# Nanobody variants against an SCP2 domain-containing protein

Target, an SCP2 domain-containing protein from Actinomycetota (possibly a single domain of it): MSPGSGSESVAEPSGITALIDGLVRQNLRRDPTRRLLRADVVTIEAVDADVSVSILPSDGGIAVVDGRDPGARVVVSASSTKLLELAGAPLRFGLPDVFSRAGRAVIGDLLARRIRVRGLVRHLGTVRRLTVLLSAR

Starting nanobody: QVQLQESGGGLVQPGGSLRLSCAASGSISSFLAMGWYRQPPGKQREWVATIFADGLELYADSVKGRFAISRDNAKNTVYLQMNDLKPEDTAVYYCNAIGKKGSSWGQGTQVTVSS

Predicted starting complex, target first:
């Protein structure tokens, strides 16, 4: 089955979905407290690649699936480069560290809307947990 | 769209080395990322390593320090150097390219690490 061809296929995830799944599994093994809460349904949109990935809490931890989830309480939309920069940014209290150049660059991208986060204010806890879960650090 | 062709798999003894290649039918410099995944017998496909367009490399913990991903844009090829191979590295290895219209998978190459 071709990656990215279907909606709810779990047998052959897209390359972006597989990468995020791998990072999530690795981060949970390193630190089980990097978990999401039950209501933390999140979609990530790589707008330049026209690809979406959803992250869903499940019984076995966290499910990472192709596509958007209409129930996502947080949606992160950015170019692939900006998403990578976000994943690599140093964190302080689960958010980009303003005392670092990389953290300030992410904050600037949020203010300039190069990174868009639907639900940032209403669901800040979800955003913090997501940022920690997907951090490459 | 883009077609990917893996090569370099084979049978190797524990502690040995192999170099996998993934040749693309088009330019790889336009992709966001290229990476390697593997499917051990009877298990789910798992992520191994990714190289991004800006040169950043990420590795699964199980292979970090033993595997090295690299690319040659002139040859439109991504490589996976696998050193200190262990029986648990036995799997079909797949190449994936992530680009503007989603991703493309190769057909896979078998790596078997066996005494």
């Amino acid at each position: 089955m071709s990656p990215g061809s279907g909606s709810e296929s779990v047998a052959e995830p897209s390359g972006i979905t597989a990468l995020i799944d791998g990072l999530v599994r690795q981060n949970l093994r390193r630190d089980p407290t990097r978990r999401l809460l039950r209501a933390d349904v999140v979609t990530i949109e790589a707008v330049d690649a026209d690809v979406s990935v959803s992250i869903l809490p499940s019984d076995g931890g966290i499910a990472v699936v192709d596509g958007r989830d209409p129930g996502a309480r947080v949606v992160v939309s950015a170019s692939s480069t900006k998403l990578l920069e976000l994943a690599g940014a140093p964190l302080r209290f689960g958010l980009p560290d303003v005392f670092s150049r990389a953290g300030r660059a992410v904050i600037g991208d949020l203010l300039a809307r190069r990174i868009r986060v639907r639900g940032l204010v209403r669901h800040l806890g979800t955003v913090r947990r997501l940022t920690v879960l997907l951090s490459a650090r | 769209q883009v077609q990917l062709q893996e090569s370099g798999g084979g049978l190797v003894q524990p502690g040995g080395s192999l170099r996998l290649s993934c040749a693309a039918s088009g330019s790889i410099s336009s992709f966001l990322a290229m990476g390697w995944y593997r499917q051990p017998p009877g298990k789910q496909r798992e992520w191994v390593a990714t190289i991004f367009a800006d040169g950043l490399e990420l590795y699964a913990d199980s292979v970090k320090g033993r595997f090295a991903i690299s690319r040659d844009n002139a040859k439109n090829t991504v490589y996976l150097q696998m050193n200190d191979l262990k029986p648990e590295d036995t799997a079909v290895y797949y190449c994936n390219a992530i680009g503007k219209k989603g991703s493309s998978w190769g057909q896979g190459t078998q790596v078997t690490v066996s005494s």

The site included the target's E12 to S14 loop, helical residues from G15 to R30 and from S80 to G88, the D48 to D50 stretch, and the terminal A136 and R137. The nanobody met it with framework residues as well as its CDR loops. Numbering is sequential along each chain and follows no antibody scheme.

All structures and outcomes here were computed, and none was measured. Each variant was made from the best design so far, called the reference, and compared with it.

## 1. F52M

Binder F52, in CDR2, rested against target L84 and was changed to methionine. This was predicted to destabilize the complex severely, and the starting design remained the reference. No reliable pose emerged, so it is only an inference that the flexible chain supported this contact less well than the ring.

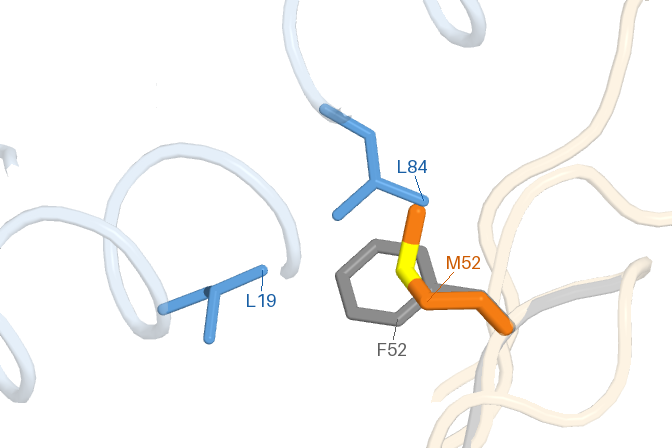
F52M overlaid on the earlier pose near target L19 and L84, with the old side chain gray, the new one orange and target residues blue. The close-ups each come from a single predicted structure, whose polar contacts are dashed; the description keeps to bonds found in a majority of the models.

## 2. D54P, K100R and S103G

Binder D54 in CDR2 had no stable target contact. In CDR3, K100 grazed target D48, A49 and D50, and S103 hydrogen-bonded to the backbone of target G15. Together, the three changes were predicted to destabilize the complex greatly and were dropped. The binder could not be placed with confidence. Proline may have strained CDR2, but no single change could be blamed.

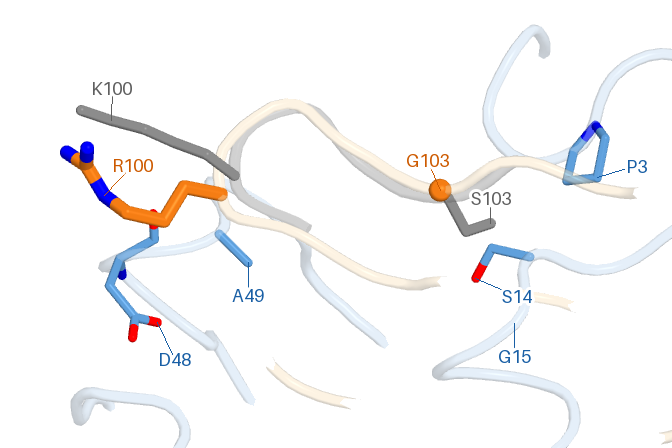
K100R and S103G overlaid on the earlier pose, with target S14, G15, D48 and A49.

## 3. D54S

Binder D54, which lacked a steady partner on the target, was next changed alone, to serine. The prediction was a large destabilization, and the reference stood. There was no dependable pose, and the old contacts did not explain the loss. An acidic side chain here may matter indirectly, perhaps through the shape of CDR2.

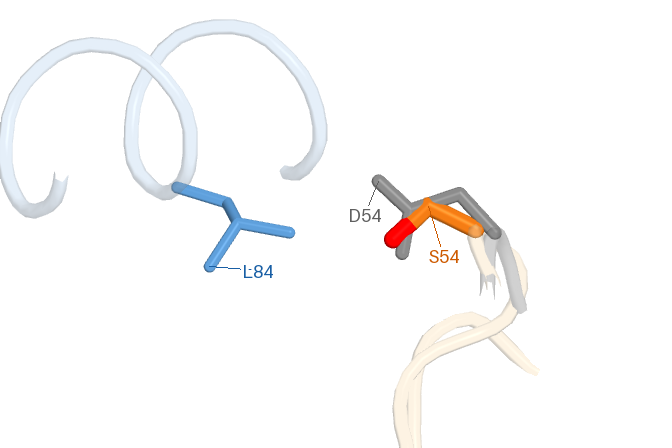
D54S overlaid on the earlier pose, with target L84.

## 4. S103E

Glutamate replaced binder S103, the CDR3 residue hydrogen-bonded to the backbone of target G15. The change was predicted to stabilize the complex, and this variant became the reference.

E103 kept that bond and also lay against target S14. Binder Y37 and W105 gained packing against target G15 as binder I98 lost it, and hydrogen bonds from binder Q44 to target R25 and binder W105 to the target P13 backbone disappeared. The longer side chain may have helped the binder settle differently at the start of this helix.

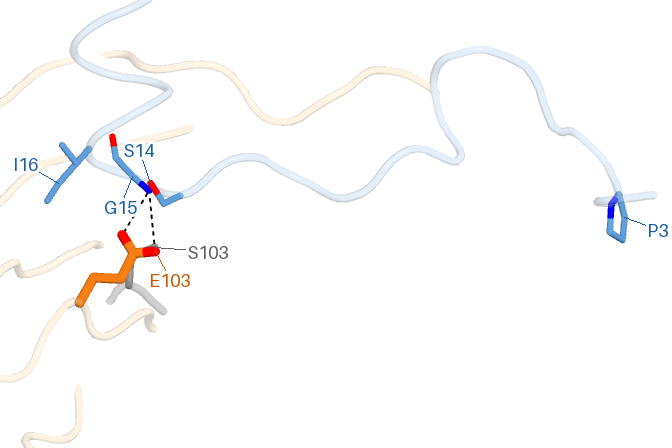
S103E beside target S14, G15 and I16.

## 5. I98V

Binder I98 in CDR3, which sat against target I16, was shortened to valine. Predicted stability was essentially unchanged, so isoleucine stayed. V98 only brushed target I16 and A49, suggesting that close packing by the extra carbon contributed little.

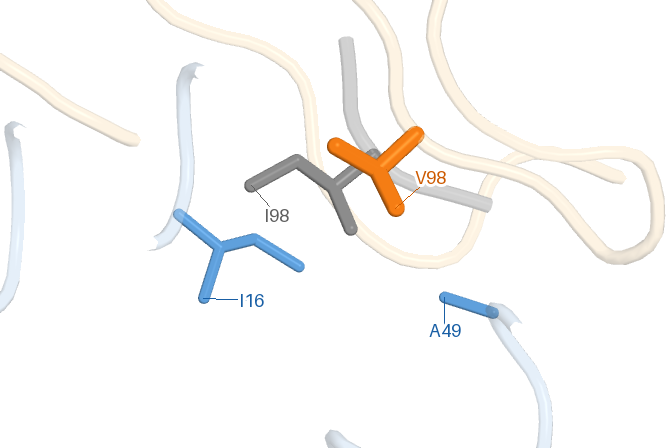
I98V with target I16 and A49.

## 6. G99L

Binder G99 in CDR3 made only glancing contact with target A49. Changing it to leucine was predicted to stabilize the complex, and L99 was carried forward with E103. The leucine merely skimmed target D48 and A49, so direct contacts did not account for the gain. Replacing a flexible glycine may have steadied the loop.

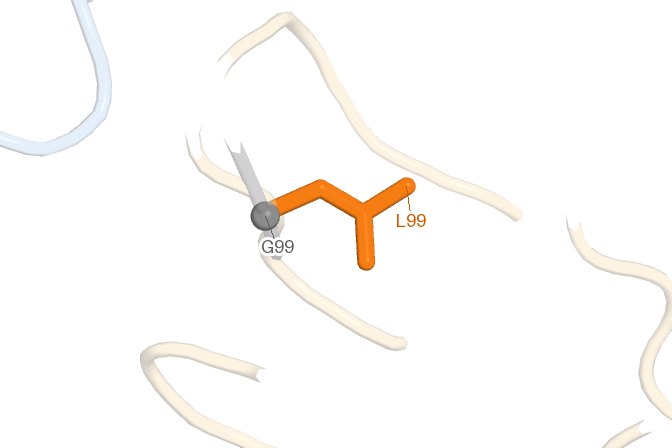
G99L with the old binder overlaid on the new pose and no target residue near enough to draw.

## 7. E103G

This change removed the side chain of binder E103, a residue that leaned on target S14 and bonded to the target G15 backbone. It was predicted neither to stabilize nor to destabilize the complex appreciably, and E103 was retained.

G103 had no persistent target contact. Binder Y37 left target G15 and hydrogen-bonded to the target L19 backbone, binder R45 traded packing for a salt bridge with target E12, and binder F52 reached target L19. These adjustments may have made up for the lost contacts.

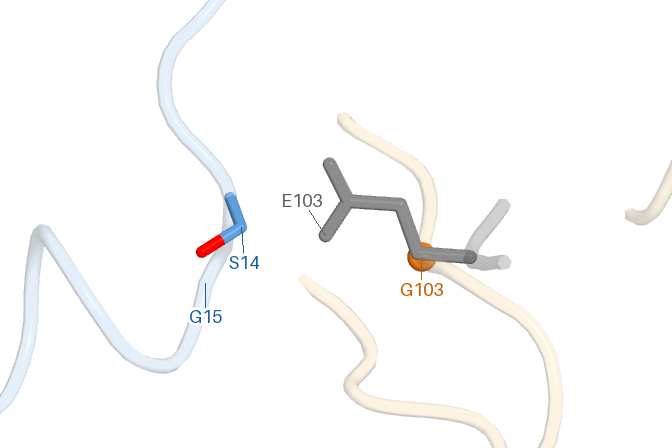
E103G beside target S14 and G15.

## 8. L99D

Binder L99, in light contact with target D48 and A49, became aspartate. The variant was predicted to destabilize the complex and was set aside. D99 grazed only target D48. Elsewhere, binder W47 exchanged its contact with target L23 for one with A18, and binder D61 gained a salt bridge to target R29. A negative charge near the target's acidic D48 and D50 was a plausible cause of the loss.

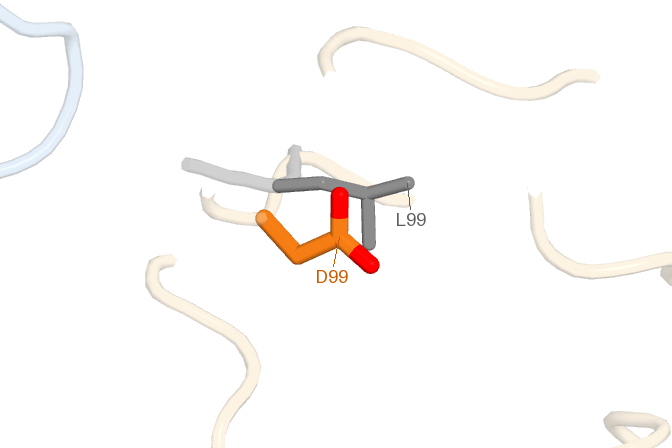
L99D with the old binder overlaid on the new pose and no target residue within drawing range.

## 9. L32I, N96Y and K100G

Binder L32 in CDR1 lay against target D48 and A49. In CDR3, N96 brushed target G15, and K100 brushed target D48, A49 and D50. Changing all three was predicted to destabilize the complex sharply, and none was kept. No trustworthy pose resulted. A bulky tyrosine might have crowded target G15, though its effect could not be separated from the other two.

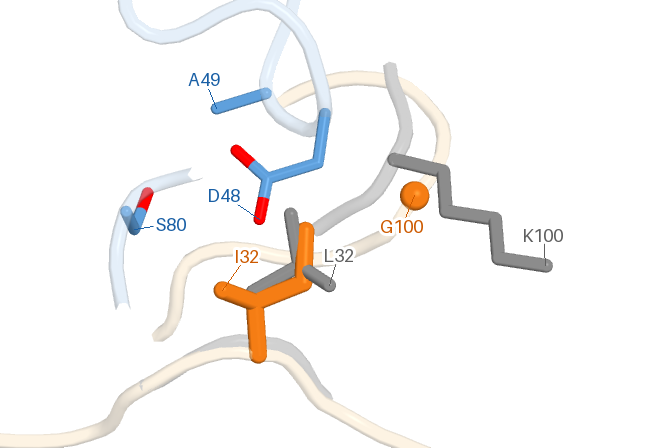
L32I and K100G overlaid on the earlier pose, with target D48, A49 and S80.

## 10. E103N

Asparagine, shorter and uncharged, replaced binder E103 at its contact with target S14 and the G15 backbone. This was predicted to destabilize the complex, so glutamate remained.

N103 preserved both interactions. However, packing was lost between binder Y37, R45 and T50 and target G15, E12 and L19, respectively, while binder W105 gained contact with target A18. Since glycine had been tolerated here, a poorer fit of the surrounding interface seemed a likelier cause than the missing charge.

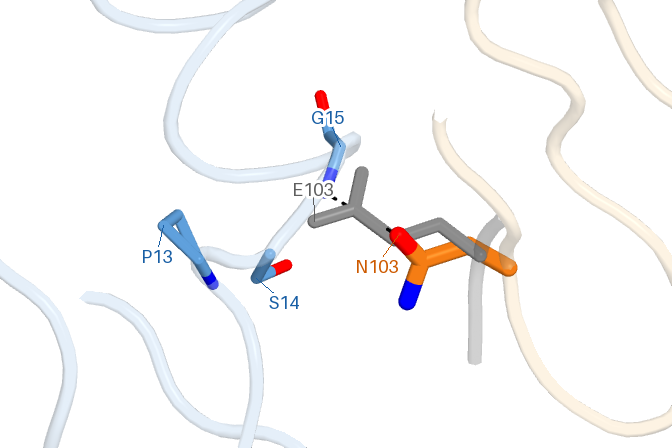
E103N near target P13, S14 and G15, with the old binder overlaid on the new pose.

## 11. K100H

Binder K100, at the fringe of target D48, A49 and D50, was changed to histidine. The complex was predicted to be about as stable as before, and the reference kept lysine. H100 made the same faint contacts. Histidine is mostly uncharged at neutral pH, so lysine's charge probably added little despite the acids nearby.

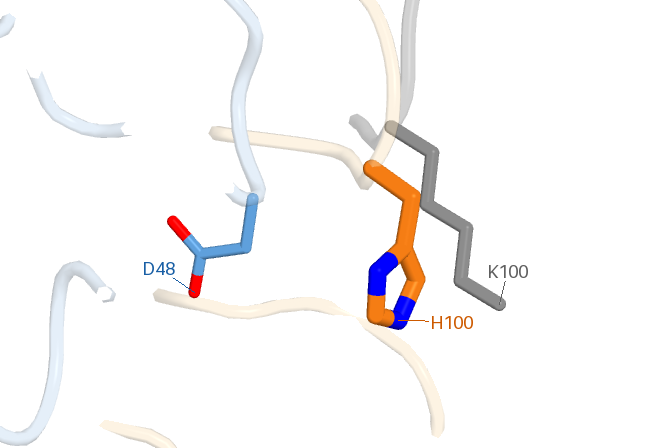
K100H near target D48.

## 12. L32N, G102L and E103L

Binder L32 rested on target D48 and A49, G102 in CDR3 grazed target A49, and E103 engaged target S14 and the G15 backbone. A large destabilization was predicted for the combined changes, which were discarded. The binding pose was left uncertain. A polar residue at 32 or added bulk in CDR3 could have been responsible, but none of these changes was tested alone.

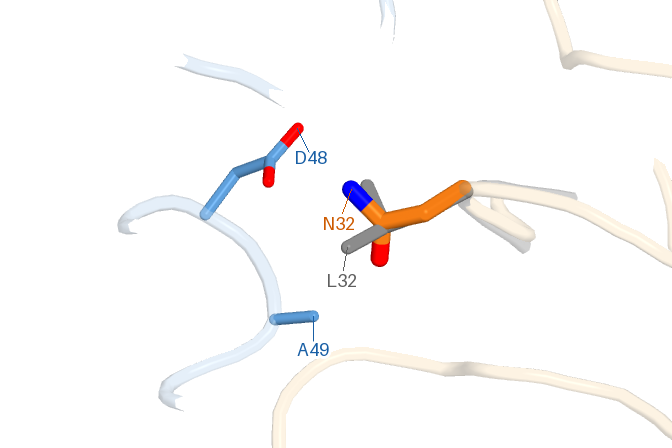
L32N overlaid on the earlier pose, with target D48 and A49.

## 13. F52L

Leucine replaced the ring of binder F52, which pressed against target L84. The change was predicted to stabilize the complex, and L52 joined L99 and E103 in the reference.

L52 maintained that contact, and binder K64 gained a hydrogen bond to the backbone of target A136. A compact, branched side chain may have let CDR2 seat better. Hydrophobicity alone could not explain it, given the methionine result.

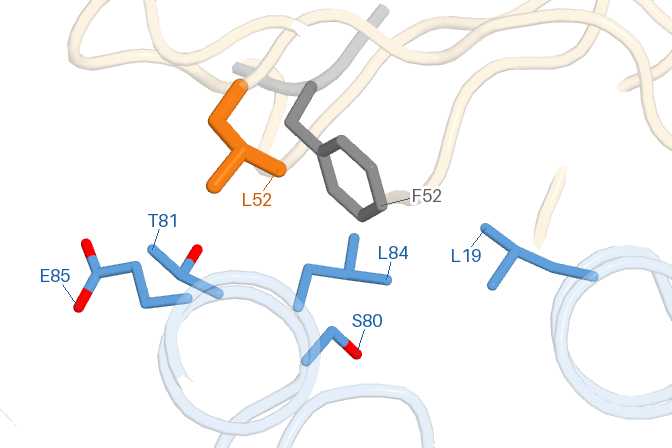
F52L among target L19, S80, T81, L84 and E85.

## 14. L52R

Binder L52, in contact with target L84, was changed to arginine. This was predicted to destabilize the complex strongly, and leucine stayed. R52 lay against target L84 and E85 and hydrogen-bonded to the target T81 backbone, so its contacts did not explain the loss. Fitting a long, charged chain beside a nonpolar residue may have cost more than those interactions returned.

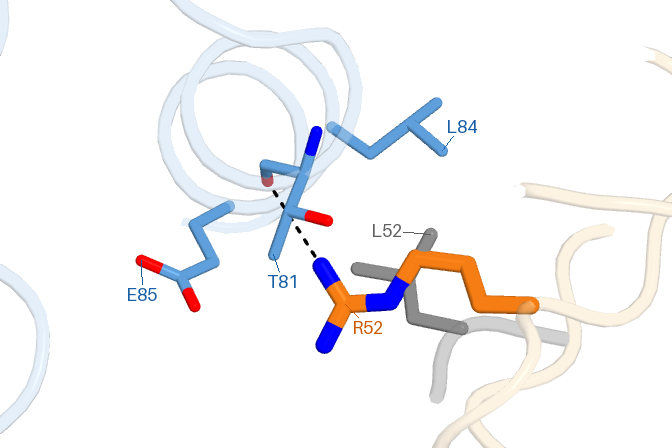
L52R with target T81, L84 and E85.

## 15. M34V

Binder M34 in CDR1 had no consistent contact with the target and was changed to valine. Predicted stability stayed about level, and the change was not adopted. V34 did not engage the target either, consistent with a position outside the interface.

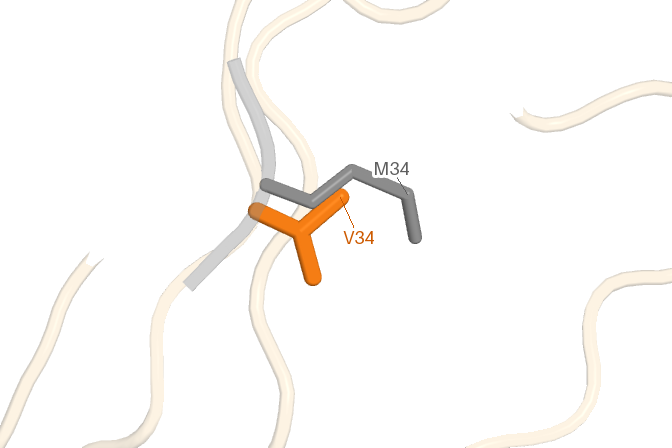
M34V, with no target residue close enough to show.

## 16. Y59F

This change removed the hydroxyl from binder Y59, a CDR2 residue that lightly touched target Q26. It made no clear difference to predicted stability, and tyrosine was kept. F59 touched the same residue just as lightly, so the hydroxyl appeared dispensable.

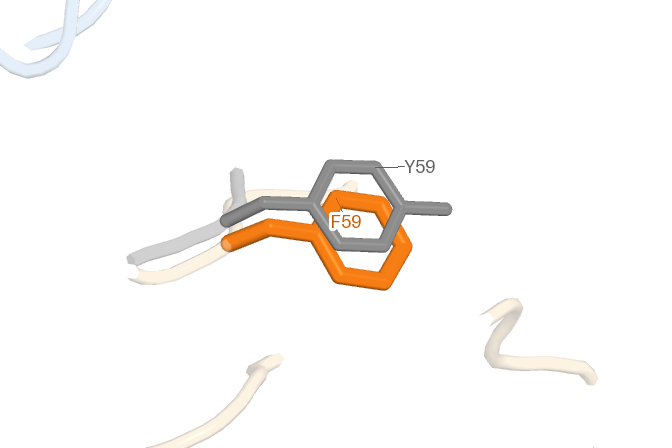
Y59F, with no target residue near enough to draw.

## 17. L52S, D54E and L56Q

Three CDR2 residues changed together. In the reference, binder L52 rested on target L84, binder D54 sat near the like charge of target E85, and binder L56 lay against that same glutamate. The combination was predicted to stabilize the complex and became the reference.

S52 only grazed target L84, while E54 met target T81. Q56 stayed against target E85 and hydrogen-bonded to the backbones of target L84 and E85. Binder T50 gained packing against target L84, as did binder L32 against target A49. The smaller residue at 52 may have made room for its neighbors to engage, but no change could be credited individually.

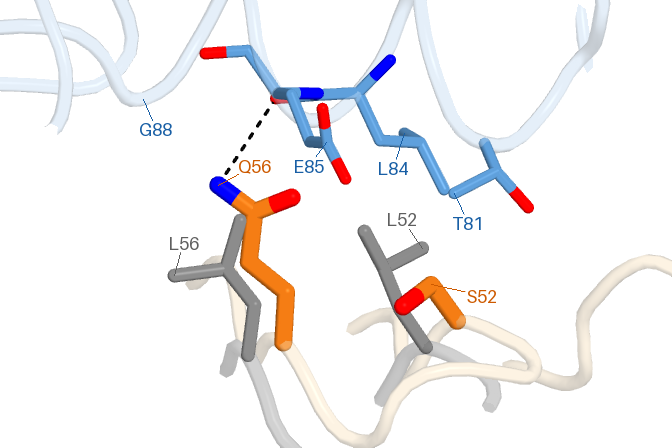
L56Q and L52S with target T81, L84, E85 and G88.

## The resulting design and what the target favors

Best design overall: QVQLQESGGGLVQPGGSLRLSCAASGSISSFLAMGWYRQPPGKQREWVATISAEGQELYADSVKGRFAISRDNAKNTVYLQMNDLKPEDTAVYYCNAILKKGESWGQGTQVTVSS

It carried F52S, D54E, L56Q, G99L and S103E. Together these were predicted to stabilize the complex greatly relative to the start, and the interface was modelled with confidence.

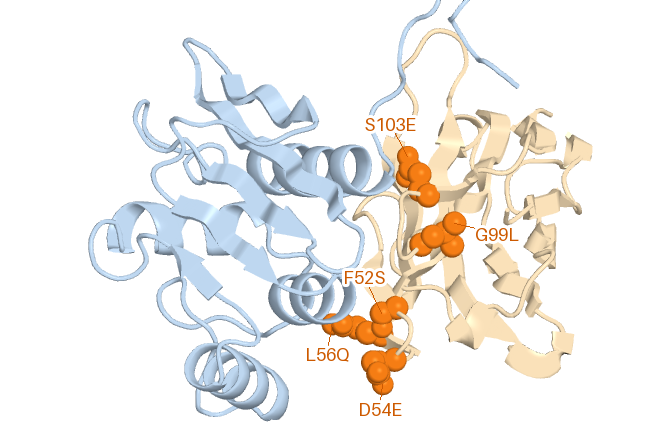
The whole final complex, with the target pale blue, the binder pale orange and side chains that differ from the start as orange spheres.

The predictions favored a nonpolar center over the target's G15 to L23 surface. Binder Y37, W47 and W105 supplied aromatic rings, I98 covered target I16, and T50 spanned target L19 and L84. Around them, binder L32 met target D48 and A49, binder L58 met target L84 and A136, and binder D61 bonded to target Q26 and formed a salt bridge with R30. Of these binder positions, only 98 was varied alone, and it tolerated valine.

Exposed target backbone offered hydrogen bonds: G15 to binder Y37 and E103, L84 and E85 to binder Q56, and A136 to binder K64. In CDR2, the predictions favored a compact residue at 52, either leucine or serine accompanied by E54 and Q56, and an acidic residue at 54. In CDR3, they favored leucine at 99 and glutamate at 103, although glycine at 103 did about as well.

They disfavored long, flexible methionine or arginine at binder position 52, serine at 54, aspartate at 99 near the target's acidic stretch, and asparagine at 103, even where the new residue kept or added contacts.